Substitutions in a minibinder against a Trm112 family protein

The site on this Trm112 family protein, from a Gammaproteobacteria bacterium, mixes greasy side chains with charged residues and open stretches of backbone. A binder has to cover the nonpolar surface while compensating any polar group that it cuts off from water.

Target: MSINQKLLDMLCCPATKIPVVKLEKEALSDLNSKIESGEVFYNDGVKVEAQIKEALITKNNELIYVVEDGIPIMITEKSIAADFIDQNLL

Starting binder, 92 residues: GLEEEYKKQFEKFEKKVKNLSKKKKKKFAKILIELLAEENPAYENLVNDDRPPEVGLSGDRVMFILYLKKGRTVAFHIPIKEAEEKLKEANQ

All structures and outcomes here are computed, and none has been confirmed by experiment. Substitutions are always in the binder, and each trial is built on the running best and compared with it.

Trial 1 is p.Ala75Leu, in the binder's third strand. Ala75 makes a backbone hydrogen bond with target Cys12 and rests against Cys12 and Pro14. The substitution leaves the predicted hold on the target far looser. Leucine touches the same residues but loses the hydrogen bond, probably because it is too bulky for so close an approach. Ala75 stays.

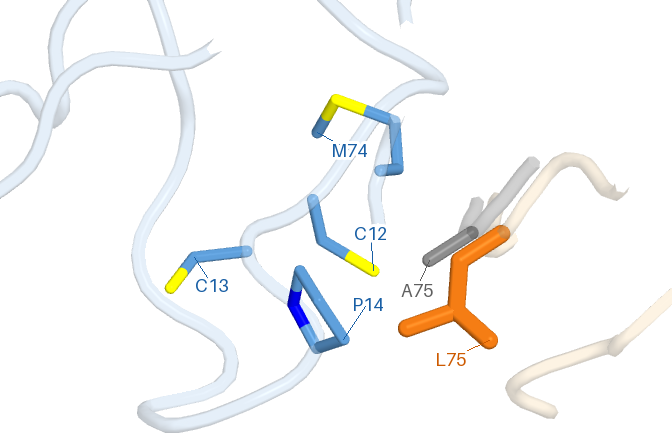
The p.Ala75Leu site, with the old side chain gray, the new one orange, and target Cys12, Cys13, Pro14 and Met74 blue. Only one of the repeated predictions is pictured each time, with dashes for its possible hydrogen bonds; the text follows the consensus of the predictions, so the two can differ.

Trial 2 is p.Ile33Leu + p.Thr73Ala. Ile33, in the second helix, has no lasting target contact, while Thr73, in the third strand, hydrogen-bonds to the backbone of target Met74. The computed consequence for complex formation is a gain. Ala73 now pairs with Met74 backbone to backbone, binder Ile65 reaches target Pro14, and binder Leu57 loses its hydrogen bond to target Lys17. Leu33 remains off the interface, so closer strand pairing is the likelier cause, though neither substitution is tested alone. Both are carried forward.

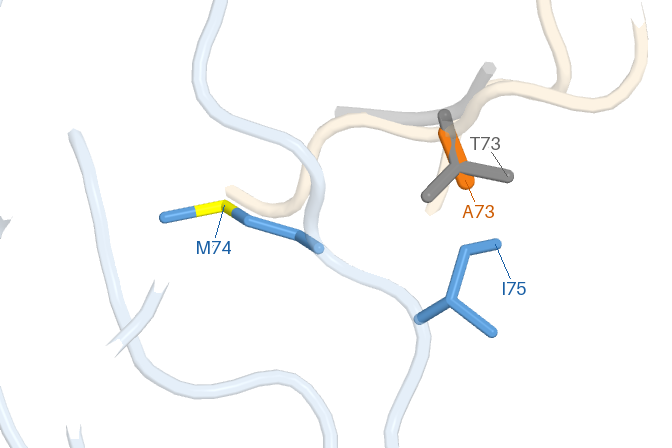
The p.Thr73Ala site beside target Met74 and Ile75.

Trial 3 is p.Ser58Trp, in the first strand, where serine touches target Lys17. The predicted binding verdict is steady. Tryptophan extends over target Ile18 and Pro19 as well, while binder Glu39 loses its salt bridge to target Lys6. The extra coverage brings no evident benefit, and Ser58 stays.

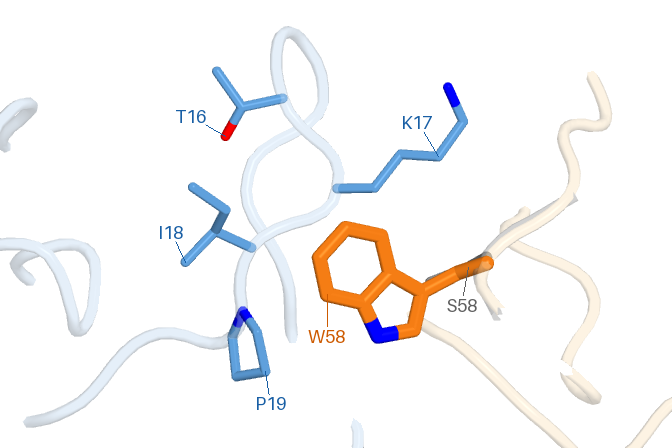
The p.Ser58Trp site with target Lys17, Ile18 and Pro19.

Trial 4 is p.Tyr43Val + p.Ala73Leu. Tyr43, in a loop, lies against target Ile71, and Ala73 pairs with target Met74. Together they leave the modelled hold much looser. Val43 still touches Ile71. Leu73 meets target Pro14 and Met74 but forfeits the backbone bond, and binder Ile65 leaves Pro14. Leucine may wedge the strands apart, although losing the aromatic ring could also matter. Neither is kept.

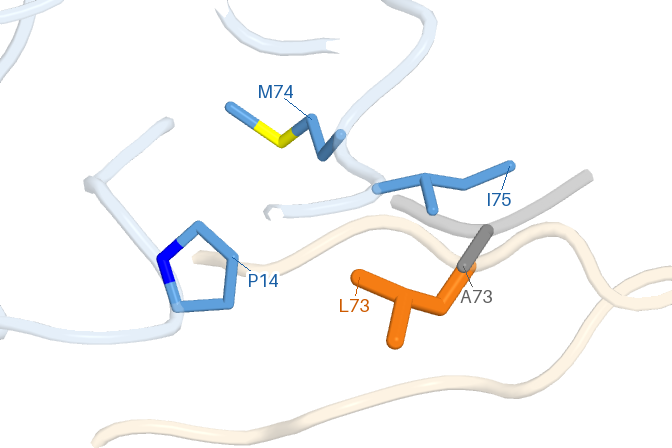
The p.Ala73Leu site with target Pro14, Met74 and Ile75.

Trial 5 is p.Glu39Met + p.Ala73Gly. Glu39, in the second helix, hydrogen-bonds to target Asn4, touches Leu7 and forms a salt bridge with Lys6; Ala73 pairs with target Met74. For complex formation, the prediction is a loss. Met39 trades the polar bonds for contact with target Met10, and binder Leu36 loses target Leu7 and Met10. Gly73 keeps the backbone bond. Altered helix packing or a more flexible strand could be responsible, and the pair is dropped.

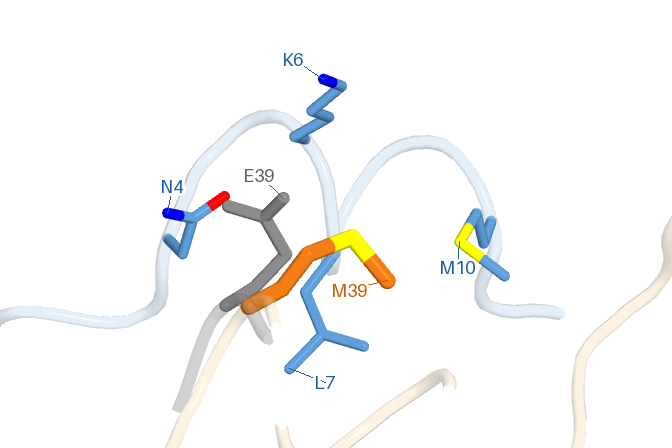
The p.Glu39Met site with target Asn4, Lys6, Leu7 and Met10.

Trial 6 is p.Ala42Leu + p.Leu68Val. Loop residue Ala42 grazes target Asp69 and Ile71, and Leu68, in the second strand, only brushes Ile71. Predicted binding holds steady. Leu42 reaches target Met1 and Gly70, while Val68 makes no lasting contact. Packing grows around target Ile71, but binder Leu36 loses target Leu7 and Met10, so the changes may cancel. The running best stands.

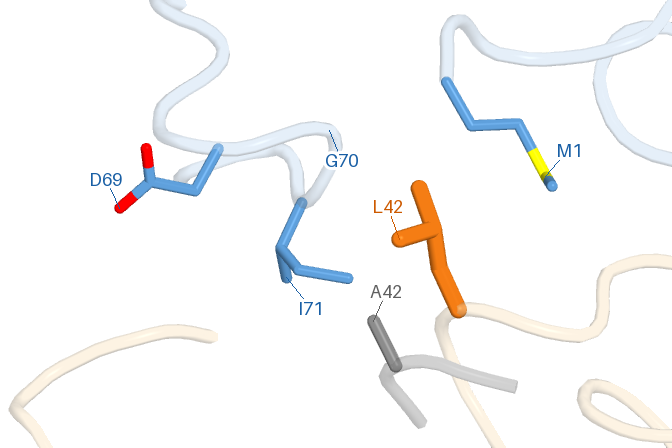
The p.Ala42Leu site with target Met1, Asp69, Gly70 and Ile71.

Trial 7 is p.Leu36Trp + p.Ile65Val. Leu36, in the second helix, sits against target Leu7 and Met10, and Ile65, in the second strand, against target Pro14. The expected hold becomes looser. Trp36 keeps only Leu7, Val65 scarcely reaches Pro14, and binder Glu39 loses target Lys6. The large ring may displace the helix while valine leaves a gap, but their effects cannot be separated. Neither is kept.

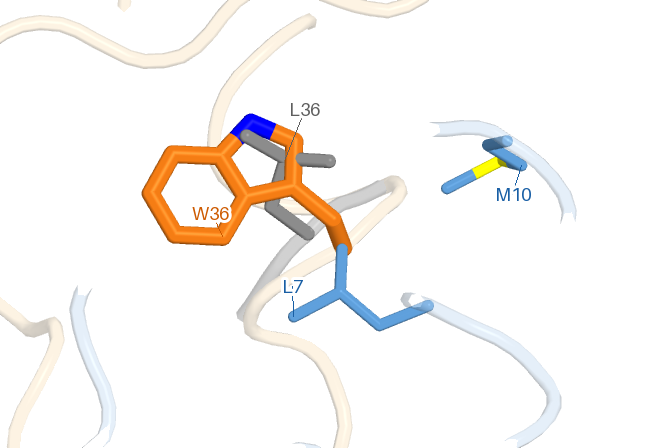
The p.Leu36Trp site with target Leu7 and Met10.

Trial 8 is p.Glu39Leu, replacing the glutamate that bonds to target Asn4 and Lys6. It makes essentially no difference to computed complex formation. Leucine lies against target Lys6 and Leu7 without those polar bonds, which suggests that they add little net benefit or that nonpolar contact can replace them. Glu39 stays.

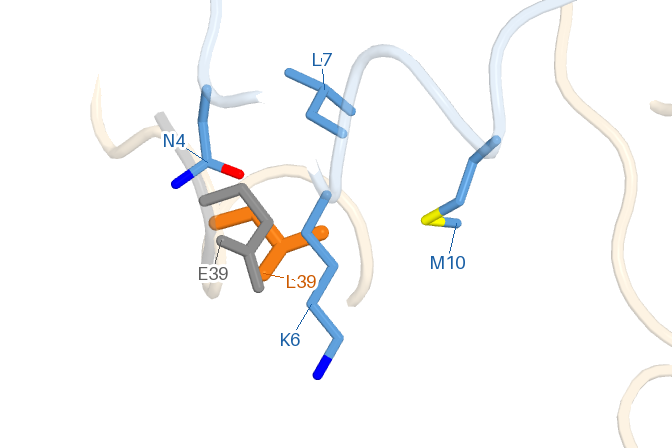
The p.Glu39Leu site with target Asn4, Lys6, Leu7 and Met10.

Trial 9 is p.Met63Phe, in the second strand, where methionine touches target Cys12 and Lys17. The modelled binding verdict is steady. Phenylalanine keeps both and adds target Pro14, which binder Ile65 gives up. One side chain seems simply to take over from another, and Met63 stays.

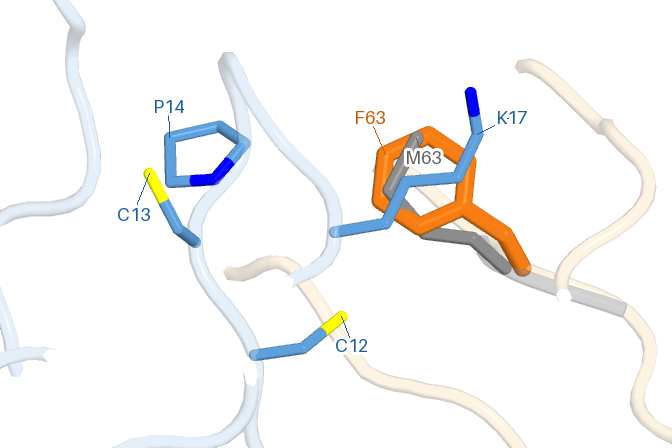
The p.Met63Phe site with target Cys12, Pro14 and Lys17.

Trial 10 is p.Ala73Lys, at the backbone pairing with target Met74. It leaves the predicted hold looser. Lysine touches Met74 without the hydrogen bond, and binder Ile65 and His77 lose target Pro14 and Cys12, respectively. This single substitution echoes Leu73 and suggests that a long side chain here obstructs strand pairing. Ala73 stays.

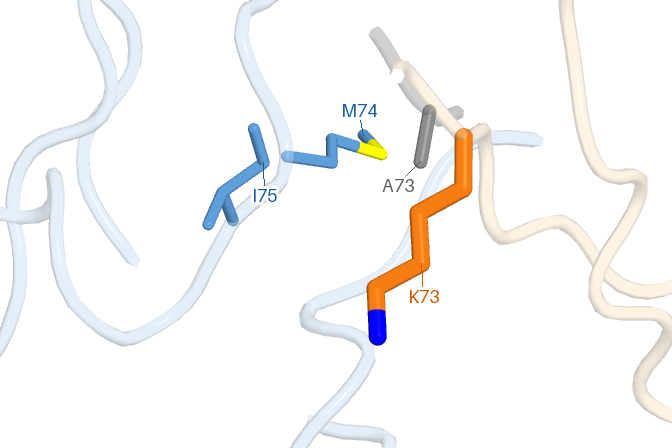
The p.Ala73Lys site with target Met74 and Ile75.

Trial 11 is p.Ala73Leu + p.Phe76Trp, both in the third strand. Ala73 pairs with target Met74, and Phe76 covers target Met10 and Leu11. The computed consequence for complex formation is a large loss. Trp76 keeps the same partners, while Leu73 again lacks the backbone bond. Crowding at position 73 is a plausible cause, though tryptophan may contribute. The pair is dropped.

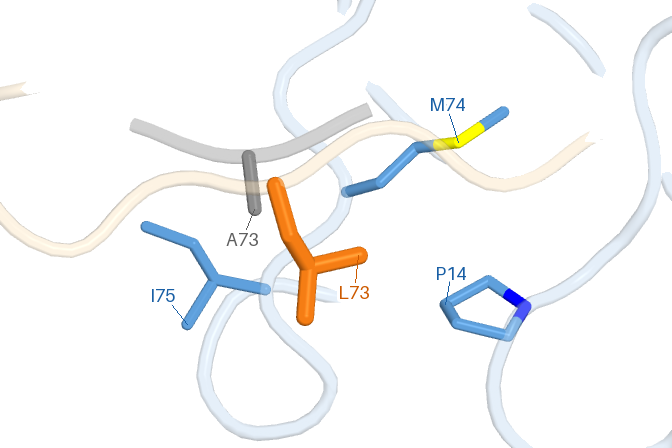
The p.Ala73Leu site beside target Pro14, Met74 and Ile75.

Trial 12 is p.Tyr43Phe, removing the hydroxyl from the ring that touches target Ile71. Predicted binding is improved. Phe43 contacts target Leu7 as well as Ile71, and binder Leu46 also settles against Ile71. A wholly nonpolar ring probably fits better between these aliphatic side chains, with no hydroxyl to strip of water. The substitution joins the running best.

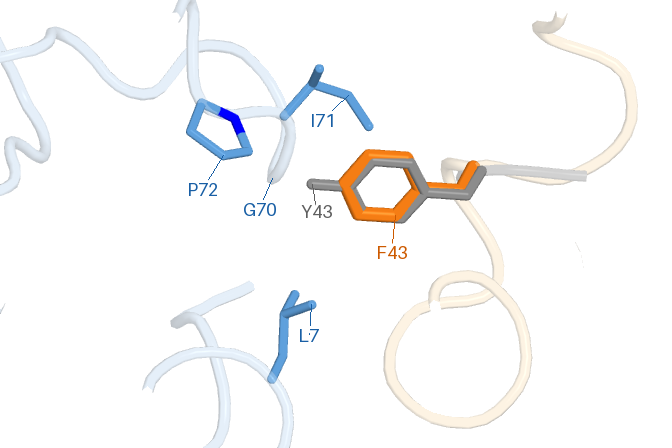
The p.Tyr43Phe site with target Leu7, Gly70, Ile71 and Pro72.

Trial 13 is p.Ala75Phe, at the alanine that bonds to target Cys12 and touches Pro14. The modelled hold becomes far looser. Phenylalanine retains those contacts, including the backbone bond, but binder Ile65 loses Pro14. A broken hydrogen bond therefore cannot explain both Leu75 and Phe75, whereas lack of room plausibly can. Ala75 stays.

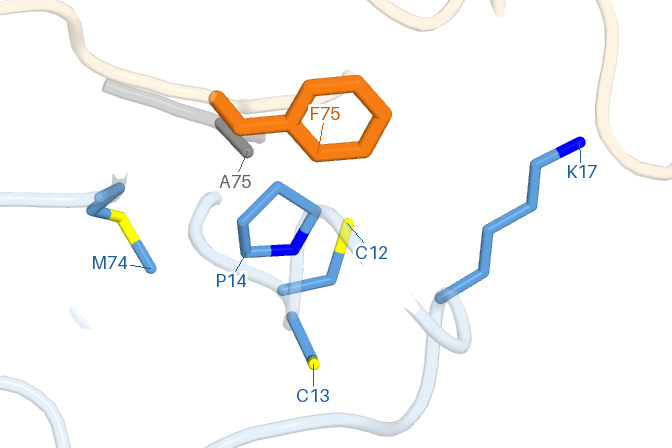
The p.Ala75Phe site with target Cys12, Pro14, Lys17 and Met74.

Trial 14 is p.Ile78Lys, in the third strand, where isoleucine only skims target Met10. Predicted complex formation shows no real difference. Lysine rests more fully against Met10, presumably through its hydrocarbon stem, but the position appears peripheral. Ile78 stays.

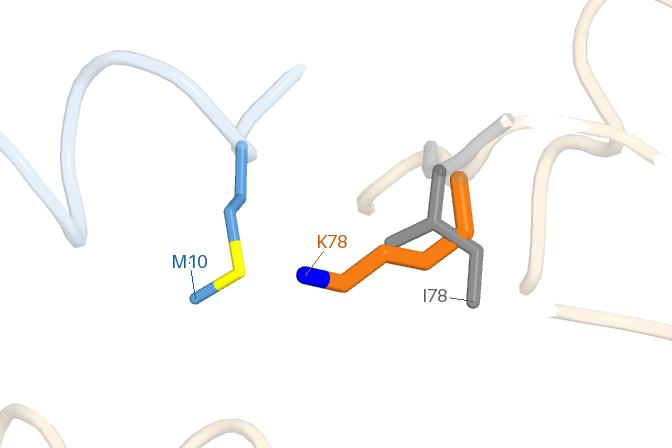
The p.Ile78Lys site with target Met10.

Trial 15 is p.Leu36Phe + p.Glu39His. In the running best, Leu36 touches target Leu7, while Glu39 hydrogen-bonds to target Asn4 and lies along Lys6 and Leu7. Computed binding is worsened. Phe36 spreads onto target Met10 and Leu11, His39 touches Asn4 without bonding, and binder Ala42 and Ala75 lose packing against target Ile71 and Cys12, respectively. As with Trp36, a ring may shift the binder's seating, though histidine could share the blame. Neither is kept.

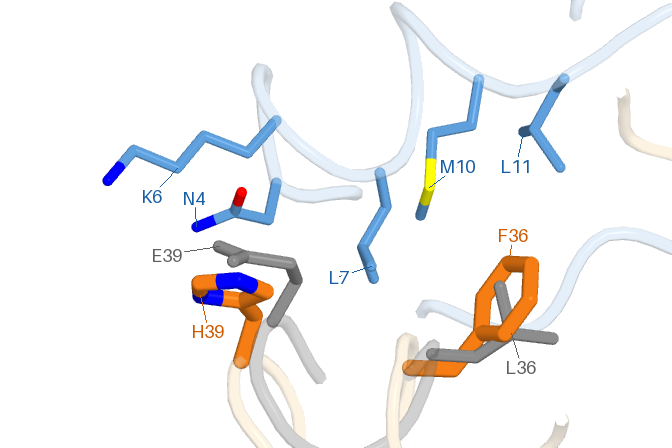
The p.Leu36Phe + p.Glu39His sites with target Asn4, Lys6, Leu7, Met10 and Leu11.

Trial 16 is p.Ile65Trp + p.Ala75Ile. Both original residues touch target Pro14, and Ala75 also bonds to target Cys12. The pair leaves the expected hold far looser. Trp65 moves to target Lys17. Binder Ile75 keeps its backbone bond, but binder Ala73 loses its bond to target Met74, and binder Arg72 leaves target Ile73. This again fits crowding at position 75, with an unknown share from tryptophan. Both are dropped.

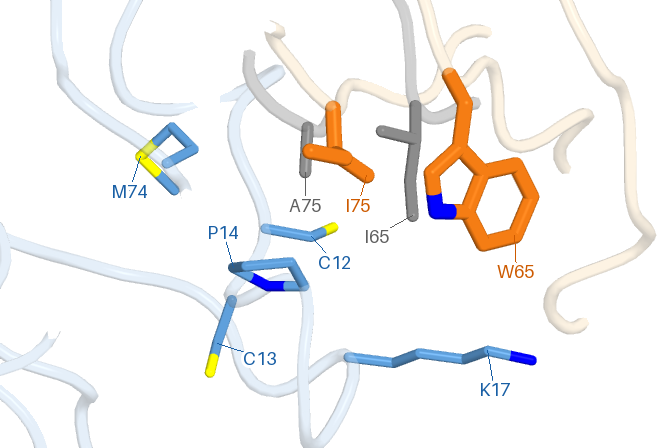
The p.Ile65Trp + p.Ala75Ile sites with target Cys12, Pro14, Lys17 and Met74.

The overall best design carries p.Ile33Leu + p.Tyr43Phe + p.Thr73Ala. It is predicted to bind far better than the starting binder, and its interface is modelled with confidence.

Final binder: GLEEEYKKQFEKFEKKVKNLSKKKKKKFAKILLELLAEENPAFENLVNDDRPPEVGLSGDRVMFILYLKKGRAVAFHIPIKEAEEKLKEANQ

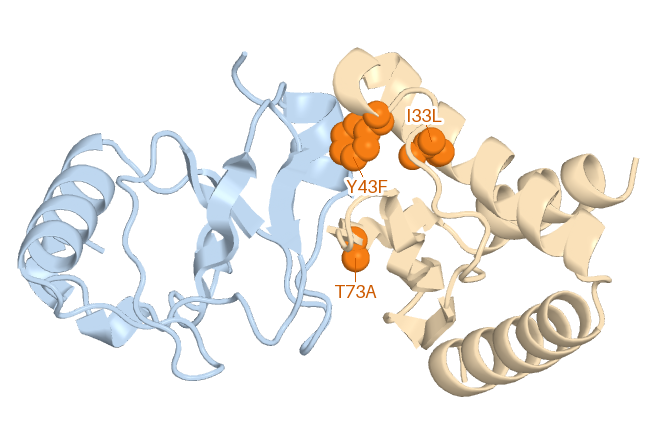
The whole final complex, with the target pale blue, the binder pale orange, and side chains that differ from the start as orange spheres.

The predictions favor a binder whose third strand lies close against the target, with backbone hydrogen bonds from binder Ala73, Ala75 and His77 to target Met74, Cys12 and Met10, respectively. Alanine fares best among the residues tried at 73 and 75. Nonpolar packing surrounds this strand: binder Phe76 covers target Met10 and Leu11, binder Ile65 meets target Pro14, and binder Leu36 meets target Leu7. At binder position 43, phenylalanine is preferred to tyrosine for spanning target Leu7 and Ile71.

The predictions tolerate Leu39, Trp58, Phe63 or Lys78 in the binder without rewarding them, so added contact alone is a poor guide. They argue most clearly against bulk at 75 and long side chains at 73, and more tentatively against aromatic rings at 36, which appear only alongside other substitutions.